# Fitting a helical minibinder to MliC

The surface covered by our binder is a patch of loops and neighboring strands on an MliC family protein from Sphingomonas daechungensis. It mixes exposed hydrophobic side chains with polar amides and glycine-rich turns. All structures and effects on binding here are computed estimates, untested by experiment.

The target sequence is MKSTGCILLSVVCIASVGCETAPPPPPAARTVHFTCENGPPLTVVFEGDTATVTPDGGQAIVLPQAPSGSGFSYMTPQNSLRGKGNDVTWTVGRMVPIQCTVAG

The 92-residue starting binder is GEEDDWAEELFPLPEEELTPEDRRLYRRLLRFARRRARFLDRAYRLTLRLYREGSPAARRRARRLYRIQHRIESFMFGIYDRIKERAERRRQ

Modelled complex:
Amino acid sequence: MKSTGCILLSVVCIASVGCETAPPPPPAARTVHFTCENGPPLTVVFEGDTATVTPDGGQAIVLPQAPSGSGFSYMTPQNSLRGKGNDVTWTVGRMVPIQCTVAG
Amino acid sequence: GEEDDWAEELFPLPEEELTPEDRRLYRRLLRFARRRARFLDRAYRLTLRLYREGSPAARRRARRLYRIQHRIESFMFGIYDRIKERAERRRQ
Repeated sequence: MKSTGCILLSVVCIASVGCETAPPPPPAARTVHFTCENGPPLTVVFEGDTATVTPDGGQAIVLPQAPSGSGFSYMTPQNSLRGKGNDVTWTVGRMVPIQCTVAG
Repeated sequence: GEEDDWAEELFPLPEEELTPEDRRLYRRLLRFARRRARFLDRAYRLTLRLYREGSPAARRRARRLYRIQHRIESFMFGIYDRIKERAERRRQ
């Protein structure tokens, strides 16, 4: 029976029985509204390593963080949100990227 | 050509992990995307020209063109997402 091995692992961690900490709470979500040149406004929720982009009148699109030399980048092959400071570029597929800035 | 690479870059999926039914649908998606590639490329270039003109009329035309492109792209994304979601469920 394998139960002894499992028990011993738990017992070996006696000093850590209360030390298996709960996962840290997720970082607080931050919501930012953008106005865009030649495109719909965007509502973006930044949380952990994702950005959830909701274009006005559209559905939410979840984007994972991607490497960026300066600023931030979140993308899938289909959509990207790249930016620095208060400015972002929103891209859908092969369409011309639209320039957006934080709304007042 | 370049249109073929474009479609596969936009819609990456390992075909060998798909059911025969979804593999057929995926290939139809890629074919649809390739057939639209020249229109989408011309629409891209026209959009940039309209932005450079900058008049209110040019801006209105650019927004209409954007909506057309967005409908085409969203249609393709919907098909891709369904295939991808089914494949992910099978792996789990």

Binder helix 1 sets Trp6 against target Arg94 and Leu10 against target Gln78. Helices 2 and 3 gather around target Met95 and Val96, with helix 3 extending to Gln78. Every edit is made in the binder, and each step is compared with the incumbent, the best design so far.

## Step 1: Phenylalanine in place of Tyr51, histidine in place of Arg59, aspartate in place of Tyr80

These edits seem to diminish predicted affinity sharply. In the incumbent, Tyr51 on helix 2 touches target Asn38 and Val96, while on helix 3 Arg59 grazes Asn38 and Tyr80 meets Gln78. The variant has no reliable placement, so its contacts are unknown. Trading an aromatic ring for a short acid may be costly, but no edit is isolated.

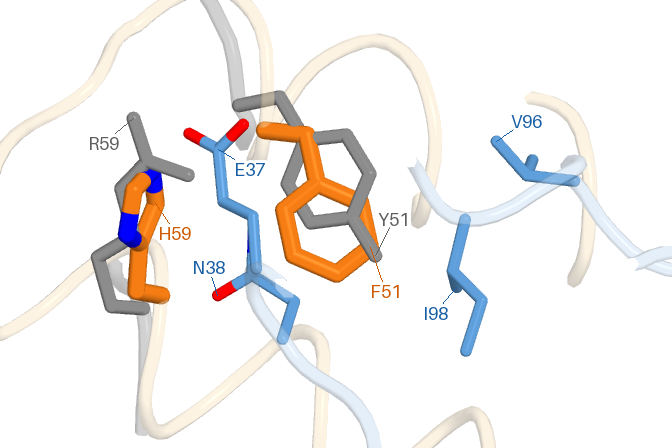
Phe51 and His59, overlaid on the earlier pose near target Asn38 and Val96, with old side chains gray, new ones orange and target residues blue. In every panel, a dashed line is a polar contact in that particular model; the text counts only contacts that most of the models share.

## Step 2: Tryptophan in place of Tyr44, arginine in place of Tyr66

The computed verdict is strongly detrimental. Tyr44 on helix 2 covers target Met95 and Val96, and Tyr66 on helix 3 covers Met95 and Ile98. No convincing complex forms in the model. A larger ring may crowd this hydrophobic patch, and a charge may suit it poorly.

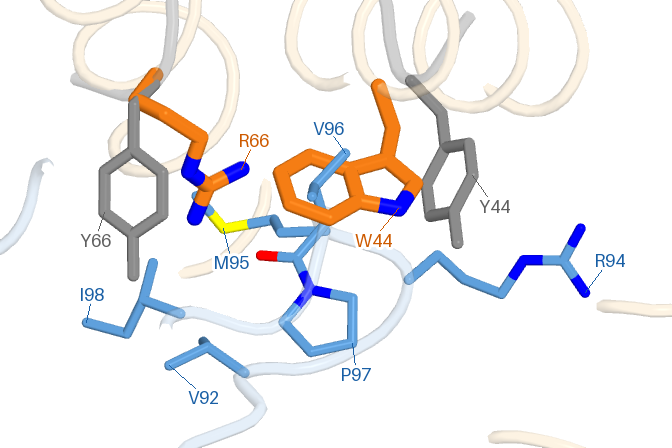
Trp44 and Arg66, overlaid on the earlier pose near target Met95, Val96 and Ile98.

## Step 3: Glutamate in place of Arg59, leucine in place of Glu73

When this pair enters the incumbent, predicted binding declines steeply, leaving no dependable pose. Glu73 on helix 3 lies against target Gly93 and Met95 and hydrogen-bonds to the Arg94 backbone. Leucine's side chain cannot make that bond, although the charge reversal at binder position 59 may also matter.

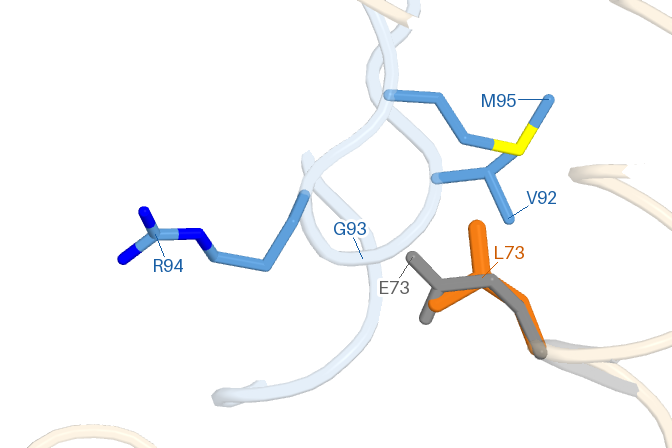
Leu73, overlaid on the earlier pose beside target Gly93, Arg94 and Met95.

## Step 4: Isoleucine in place of Leu48, phenylalanine in place of Tyr66

These edits severely compromise predicted affinity. Leu48 on helix 2 rests against target Val96, and Tyr66 against Met95 and Ile98. Both replacements are conservative, moving a branch and removing a hydroxyl, yet the binder's position becomes uncertain. The contacts do not explain so large a loss.

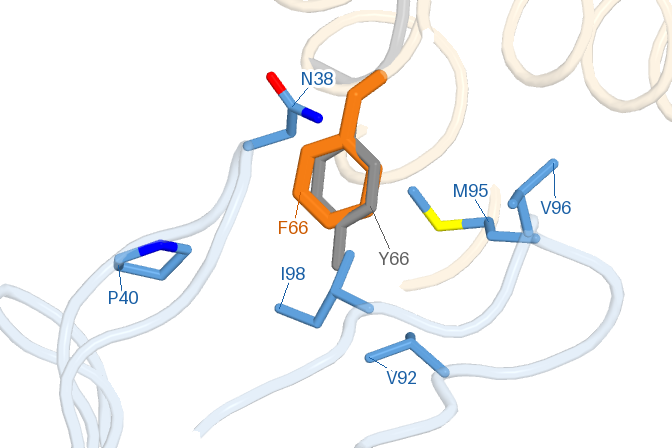
Phe66, overlaid on the earlier pose near target Met95 and Ile98.

## Step 5: Tryptophan in place of Tyr44, phenylalanine in place of Tyr51, leucine in place of Tyr66

Following these edits, the modeled complex is far less stable and cannot be placed reliably. The three tyrosines together cover target Asn38, Met95, Val96 and Ile98. All the replacements are hydrophobic, which suggests that nonpolar character alone is insufficient here.

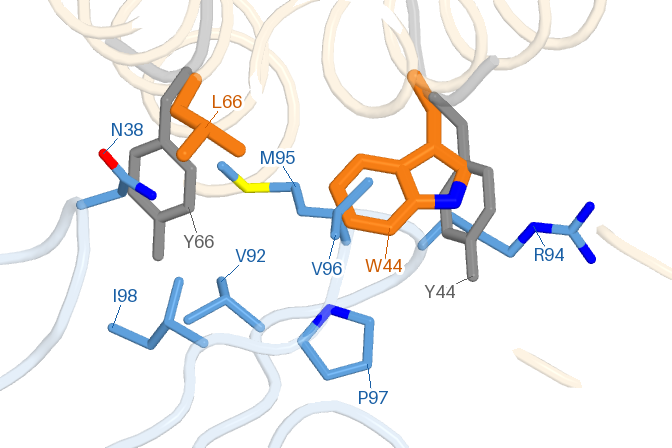
Trp44 and Leu66, overlaid on the earlier pose around target Met95, Val96 and Ile98.

## Step 6: Phenylalanine in place of Leu48, alanine in place of Arg63

This pair seems to diminish predicted affinity greatly, with no trustworthy pose. Arg63 on helix 3 only brushes target Asn38, whereas Leu48 meets Val96 directly. As with isoleucine, a differently shaped side chain may fit position 48 poorly, though neither is tried alone.

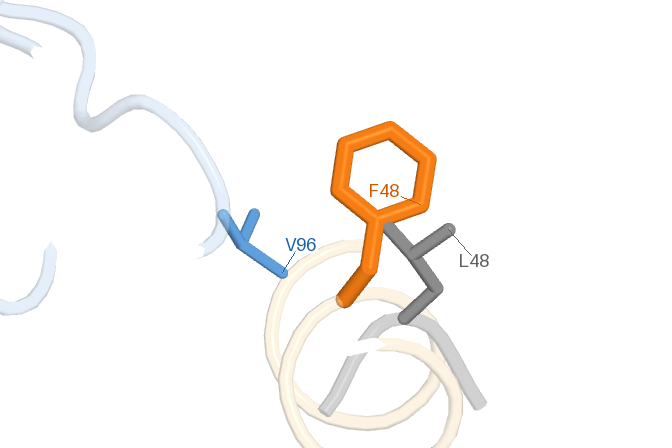
Phe48, overlaid on the earlier pose beside target Val96.

## Step 7: Tyrosine in place of His70, tyrosine in place of Phe77

The computed verdict is beneficial, and this variant becomes the incumbent. Both positions lie on helix 3. His70 touches only target Val92 and Met95. Tyr70 keeps those, reaches Pro55, Gly58 and Ile61, and hydrogen-bonds to the Gln59 backbone. Tyr77 retains target Gln78 and exchanges Val92 for Asn79 and Gly93.

Binder Tyr66 also gains a hydrogen bond to target Trp90, while a few contacts elsewhere lapse. Tyrosine's broad ring and polar tip plausibly suit this mixture of hydrophobic groups and exposed backbone.

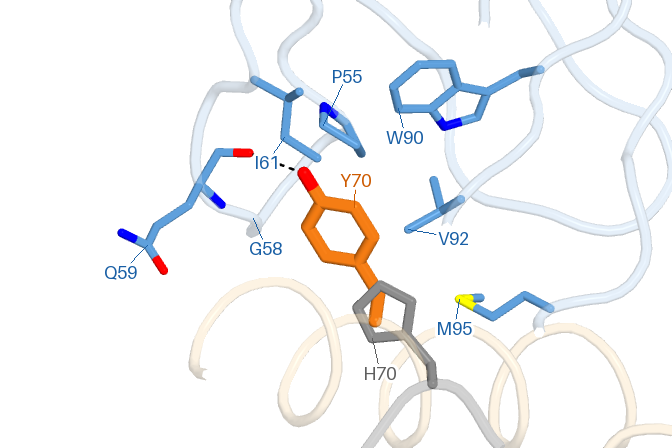
Tyr70 in place of histidine, among target Pro55, Gln59, Ile61 and Val92.

## Step 8: Leucine in place of Tyr51, threonine in place of Tyr77

With these edits, predicted binding improves, and both are carried forward. Leu51 preserves the contact with target Asn38, while the smaller Thr77 keeps only Gln78. Binder Phe11, Pro12 and Glu73 pick up target Gln78, Pro77 and Gly93, respectively, but Tyr66 loses its bond to Trp90. This reshuffling does not clearly explain the gain.

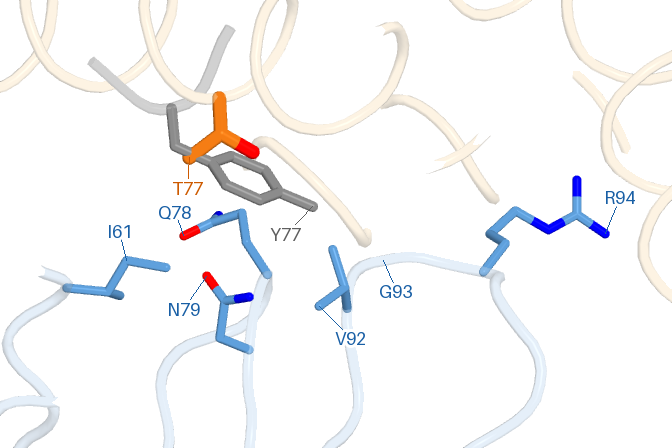
Thr77 in place of tyrosine, near target Gln78, Asn79 and Gly93.

## Step 9: Methionine in place of Arg63, tyrosine in place of Thr77

These edits spare predicted affinity without raising it, so the incumbent stays. Where arginine skims target Asn38, flexible Met63 lies against Gly39 and Pro40. Tyr77 recovers target Asn79 and Gly93, and the Tyr66 bond to Trp90 returns. Binder Phe11, Pro12 and Tyr80 lose contacts, perhaps canceling the benefit.

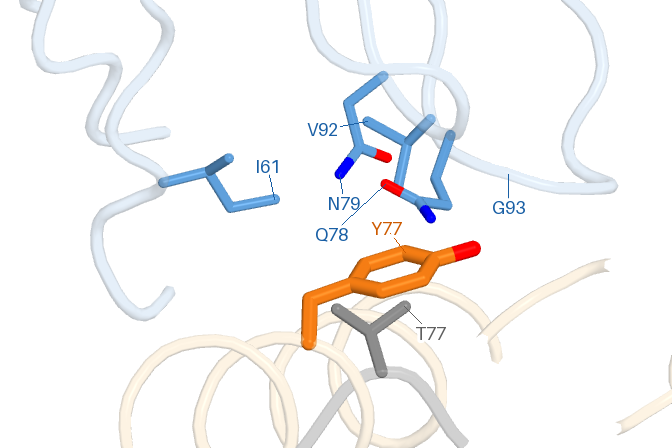
Tyr77 in place of threonine, beside target Gln78, Asn79 and Gly93.

## Step 10: Glycine in place of Pro12, alanine in place of Tyr66, isoleucine in place of Tyr70

Following these edits, the modeled complex is much less stable. In the binder's loop, Gly12 gives up proline's contact with target Pro77. Ala66 scarcely reaches target Gly39, Pro40 and Met95, which tyrosine covers, and loses Ile98. Ile70 keeps target Val92 and Met95 and adds Pro40 and Pro55, apparently too little to make up for the missing ring at 66 or a looser loop.

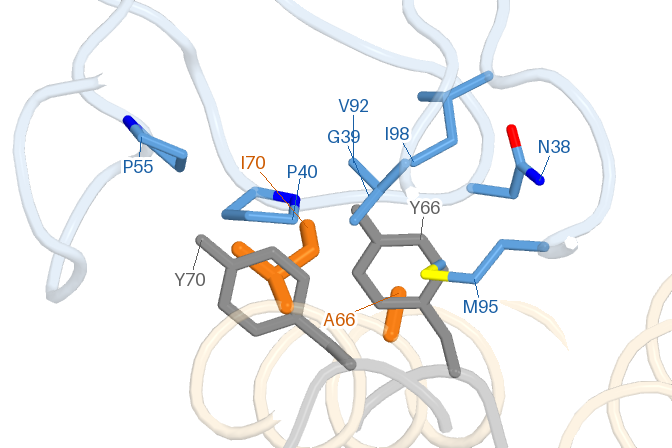
Ile70 and Ala66, facing target Pro40, Val92 and Met95.

## Step 11: Threonine in place of Glu9, tyrosine in place of Glu73

This pair seems to leave predicted affinity intact and is not kept. Position 9 on helix 1 hardly meets target Pro77 with either side chain. Tyr73 preserves glutamate's contacts with target Val92, Gly93 and Met95 and the hydrogen bond to the Arg94 backbone, and also leans against Arg94. That bond evidently needs no negative charge.

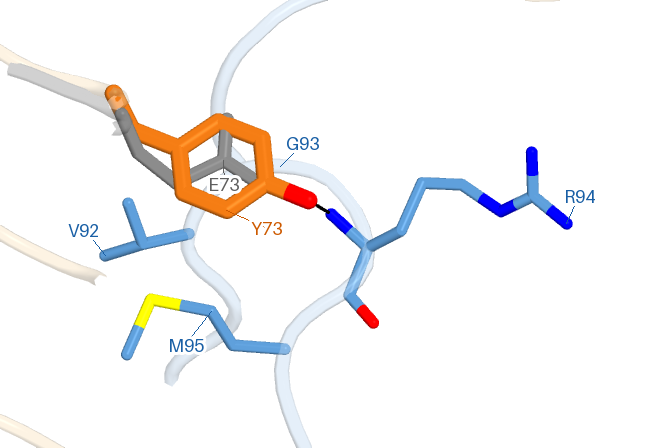
Tyr73 in place of glutamate, along target Val92 to Met95.

## Step 12: Lysine in place of Leu10, aspartate in place of Tyr44, arginine in place of Tyr70

The computed verdict is heavily detrimental, and no credible pose emerges. Leu10 lies against target Gln78, Tyr44 against Met95 and Val96, and Tyr70 against Val92 and Met95. Charges at these sites would probably give up water without finding compensating partners.

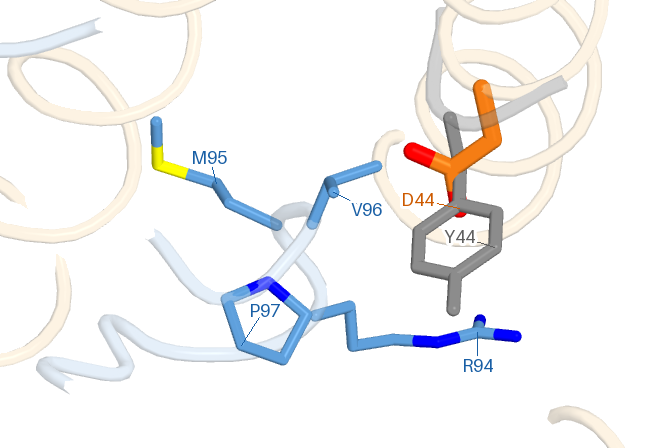
Asp44, overlaid on the earlier pose near target Met95 and Val96.

## Step 13: Threonine in place of Glu9, methionine in place of Arg63

When these edits are introduced, predicted binding holds steady, and the incumbent remains. Thr9 stays at the fringe, near target Pro77. Met63 exchanges arginine's glancing contact with target Asn38 for Gly39, and binder Leu10 picks up Gly93. These small additions seem to count for little.

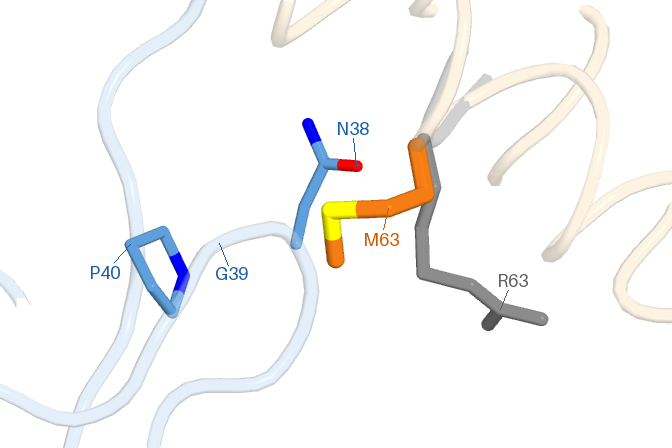
Met63 in place of arginine, near target Asn38, Gly39 and Pro40.

## Step 14: Methionine in place of Arg63, tyrosine in place of Glu73, tyrosine in place of Thr77

This trio boosts predicted affinity and gives a new incumbent. Met63 settles against target Gly39 and Pro40, and Tyr73 keeps the bond to the Arg94 backbone. Where threonine meets only target Gln78, Tyr77 adds Ile61 and hydrogen-bonds to Asn79 and the Gly93 backbone. Binder Glu9 forms a salt bridge with target Arg94, and Tyr66 regains Trp90.

Only Tyr73 separates this variant from step 9, so it makes the difference in this setting. Since it brings no gain in step 11, it probably depends on its companions, perhaps helping to position Tyr77 one helical turn away.

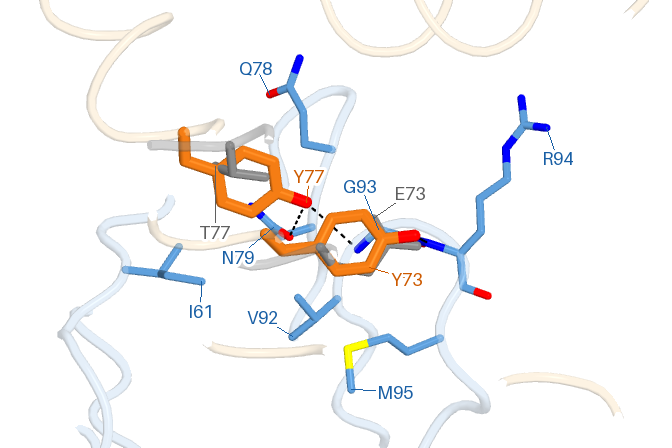
Tyr73 and Tyr77, facing target Ile61, Asn79, Gly93 and Arg94.

## Step 15: Glutamine in place of Leu10, glycine in place of Ser74

Following these edits, the modeled complex is far less stable. Gln10 retains the backbone hydrogen bond to target Gln78 but loses leucine's packing there. Gly74 nearly loses serine's contact with target Gln59 and may loosen helix 3. Binder Tyr70 drops its bond to Gln59, and Tyr66 trades its bond to Trp90 for one to the Val96 backbone.

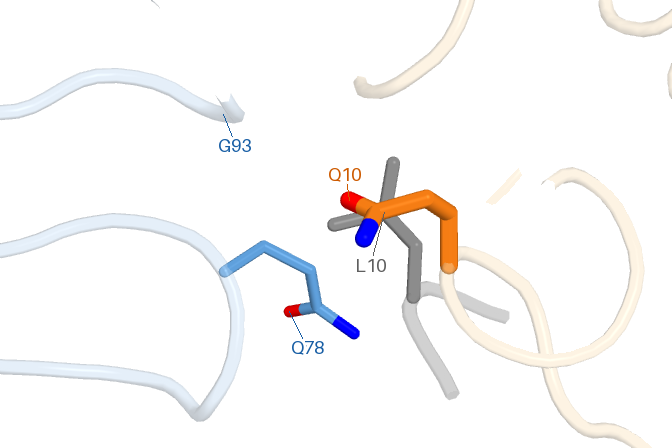
Gln10 in place of leucine, near target Gln78 and Gly93.

## Step 16: Isoleucine in place of Glu9, alanine in place of Leu10, glutamate in place of Arg67

These edits seem to diminish predicted affinity drastically. Ile9 abandons the salt bridge to target Arg94, and Ala10 keeps only the backbone bond to Gln78. On helix 3, Glu67 cannot donate arginine's hydrogen bond to the target's Asp56 backbone and may be repelled by that acid. Binder Tyr77 also loses both hydrogen bonds, so the cause may be shared.

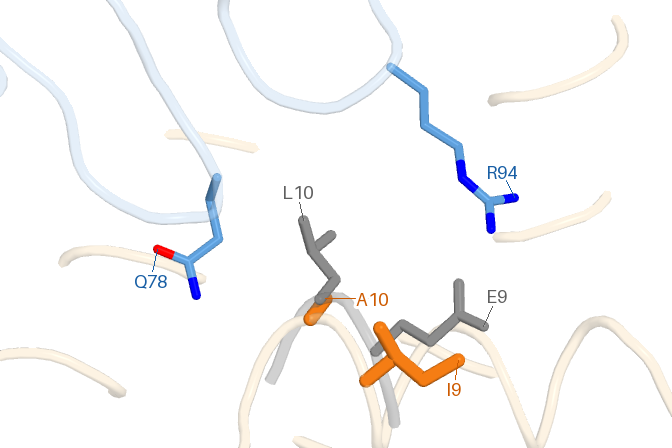
Ala10 and Ile9, near target Gln78 and Arg94.

## Step 17: Leucine in place of Tyr70, serine in place of Tyr77

The computed verdict is detrimental. Leu70 retains only target Val92, losing Pro55, Gly58, Gln59 and Ile61. Ser77 just grazes target Gln78 and makes neither of tyrosine's hydrogen bonds. Binder Phe11 and Pro12 regain contacts, but these apparently cannot replace the reach of two tyrosines.

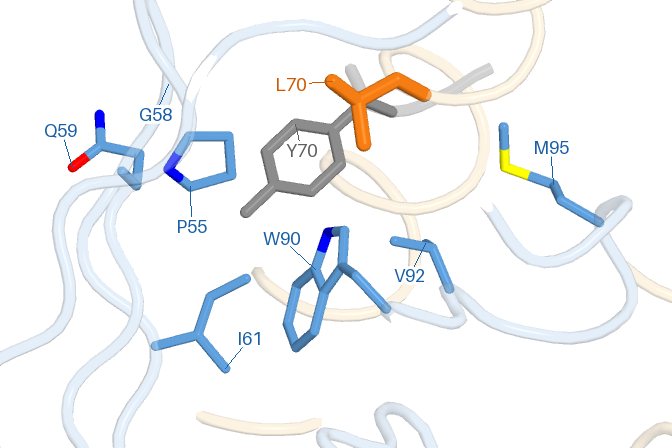
Leu70 in place of tyrosine, near target Pro55, Gln59, Ile61 and Val92.

## Step 18: Isoleucine in place of Tyr44, methionine in place of Tyr66

With this pair, predicted binding declines sharply and the pose becomes unreliable. Both tyrosines flank target Met95, and Tyr66 also hydrogen-bonds to Trp90. The replacements offer neither flat rings nor hydroxyls, again suggesting that this patch needs more than hydrophobicity.

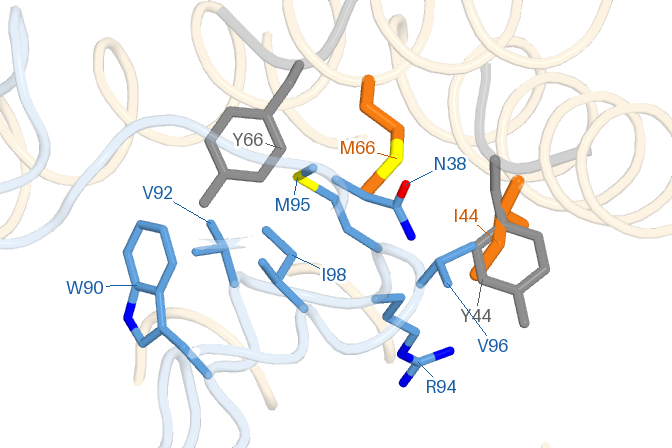
Met66 and Ile44, overlaid on the earlier pose near target Trp90, Met95 and Val96.

## What this target wants

The best design comes from step 14 and is predicted to bind far better than the start, with a confidently modeled interface. It carries five edits: Leu51, Met63, Tyr70, Tyr73 and Tyr77.

Its sequence is GEEDDWAEELFPLPEEELTPEDRRLYRRLLRFARRRARFLDRAYRLTLRLLREGSPAARRRAMRLYRIQYRIYSFMYGIYDRIKERAERRRQ

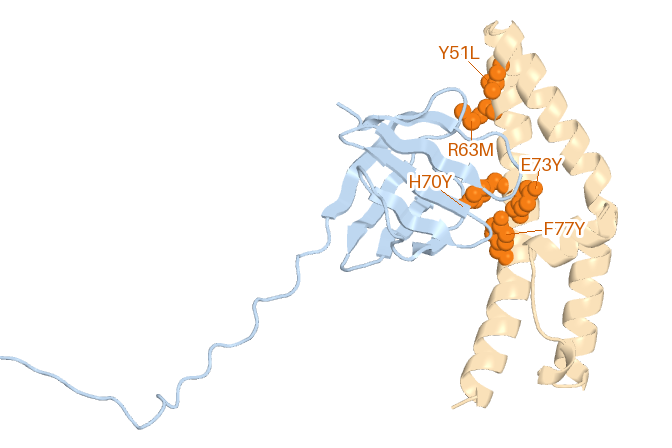
The whole final complex, target pale blue and binder pale orange, with side chains that differ from the start as orange spheres.

The predictions favor a row of tyrosines on helix 3, each combining packing with hydrogen bonding: Tyr66 to target Trp90, Tyr70 to the Gln59 backbone, Tyr73 to the Arg94 backbone, and Tyr77 to Asn79 and the Gly93 backbone. They also favor keeping binder Tyr44 and Leu48 over the target's Met95 and Val96 patch, and Leu10 against Gln78. Every variant altering positions 10, 44, 48 or 66 fares far worse in the models, though always alongside other edits.

Around the edge, Leu51 and Met63 supply nonpolar contact with the target's Asn38 to Pro40 loop, while binder Glu9 and Arg67 find polar partners in target Arg94 and the Asp56 backbone. Positions 51, 63, 73 and 77 accept more than one side chain, so judge them in combination. The predictions argue against placing charges on the hydrophobic patch, stripping away the central rings, or introducing glycine at contact sites.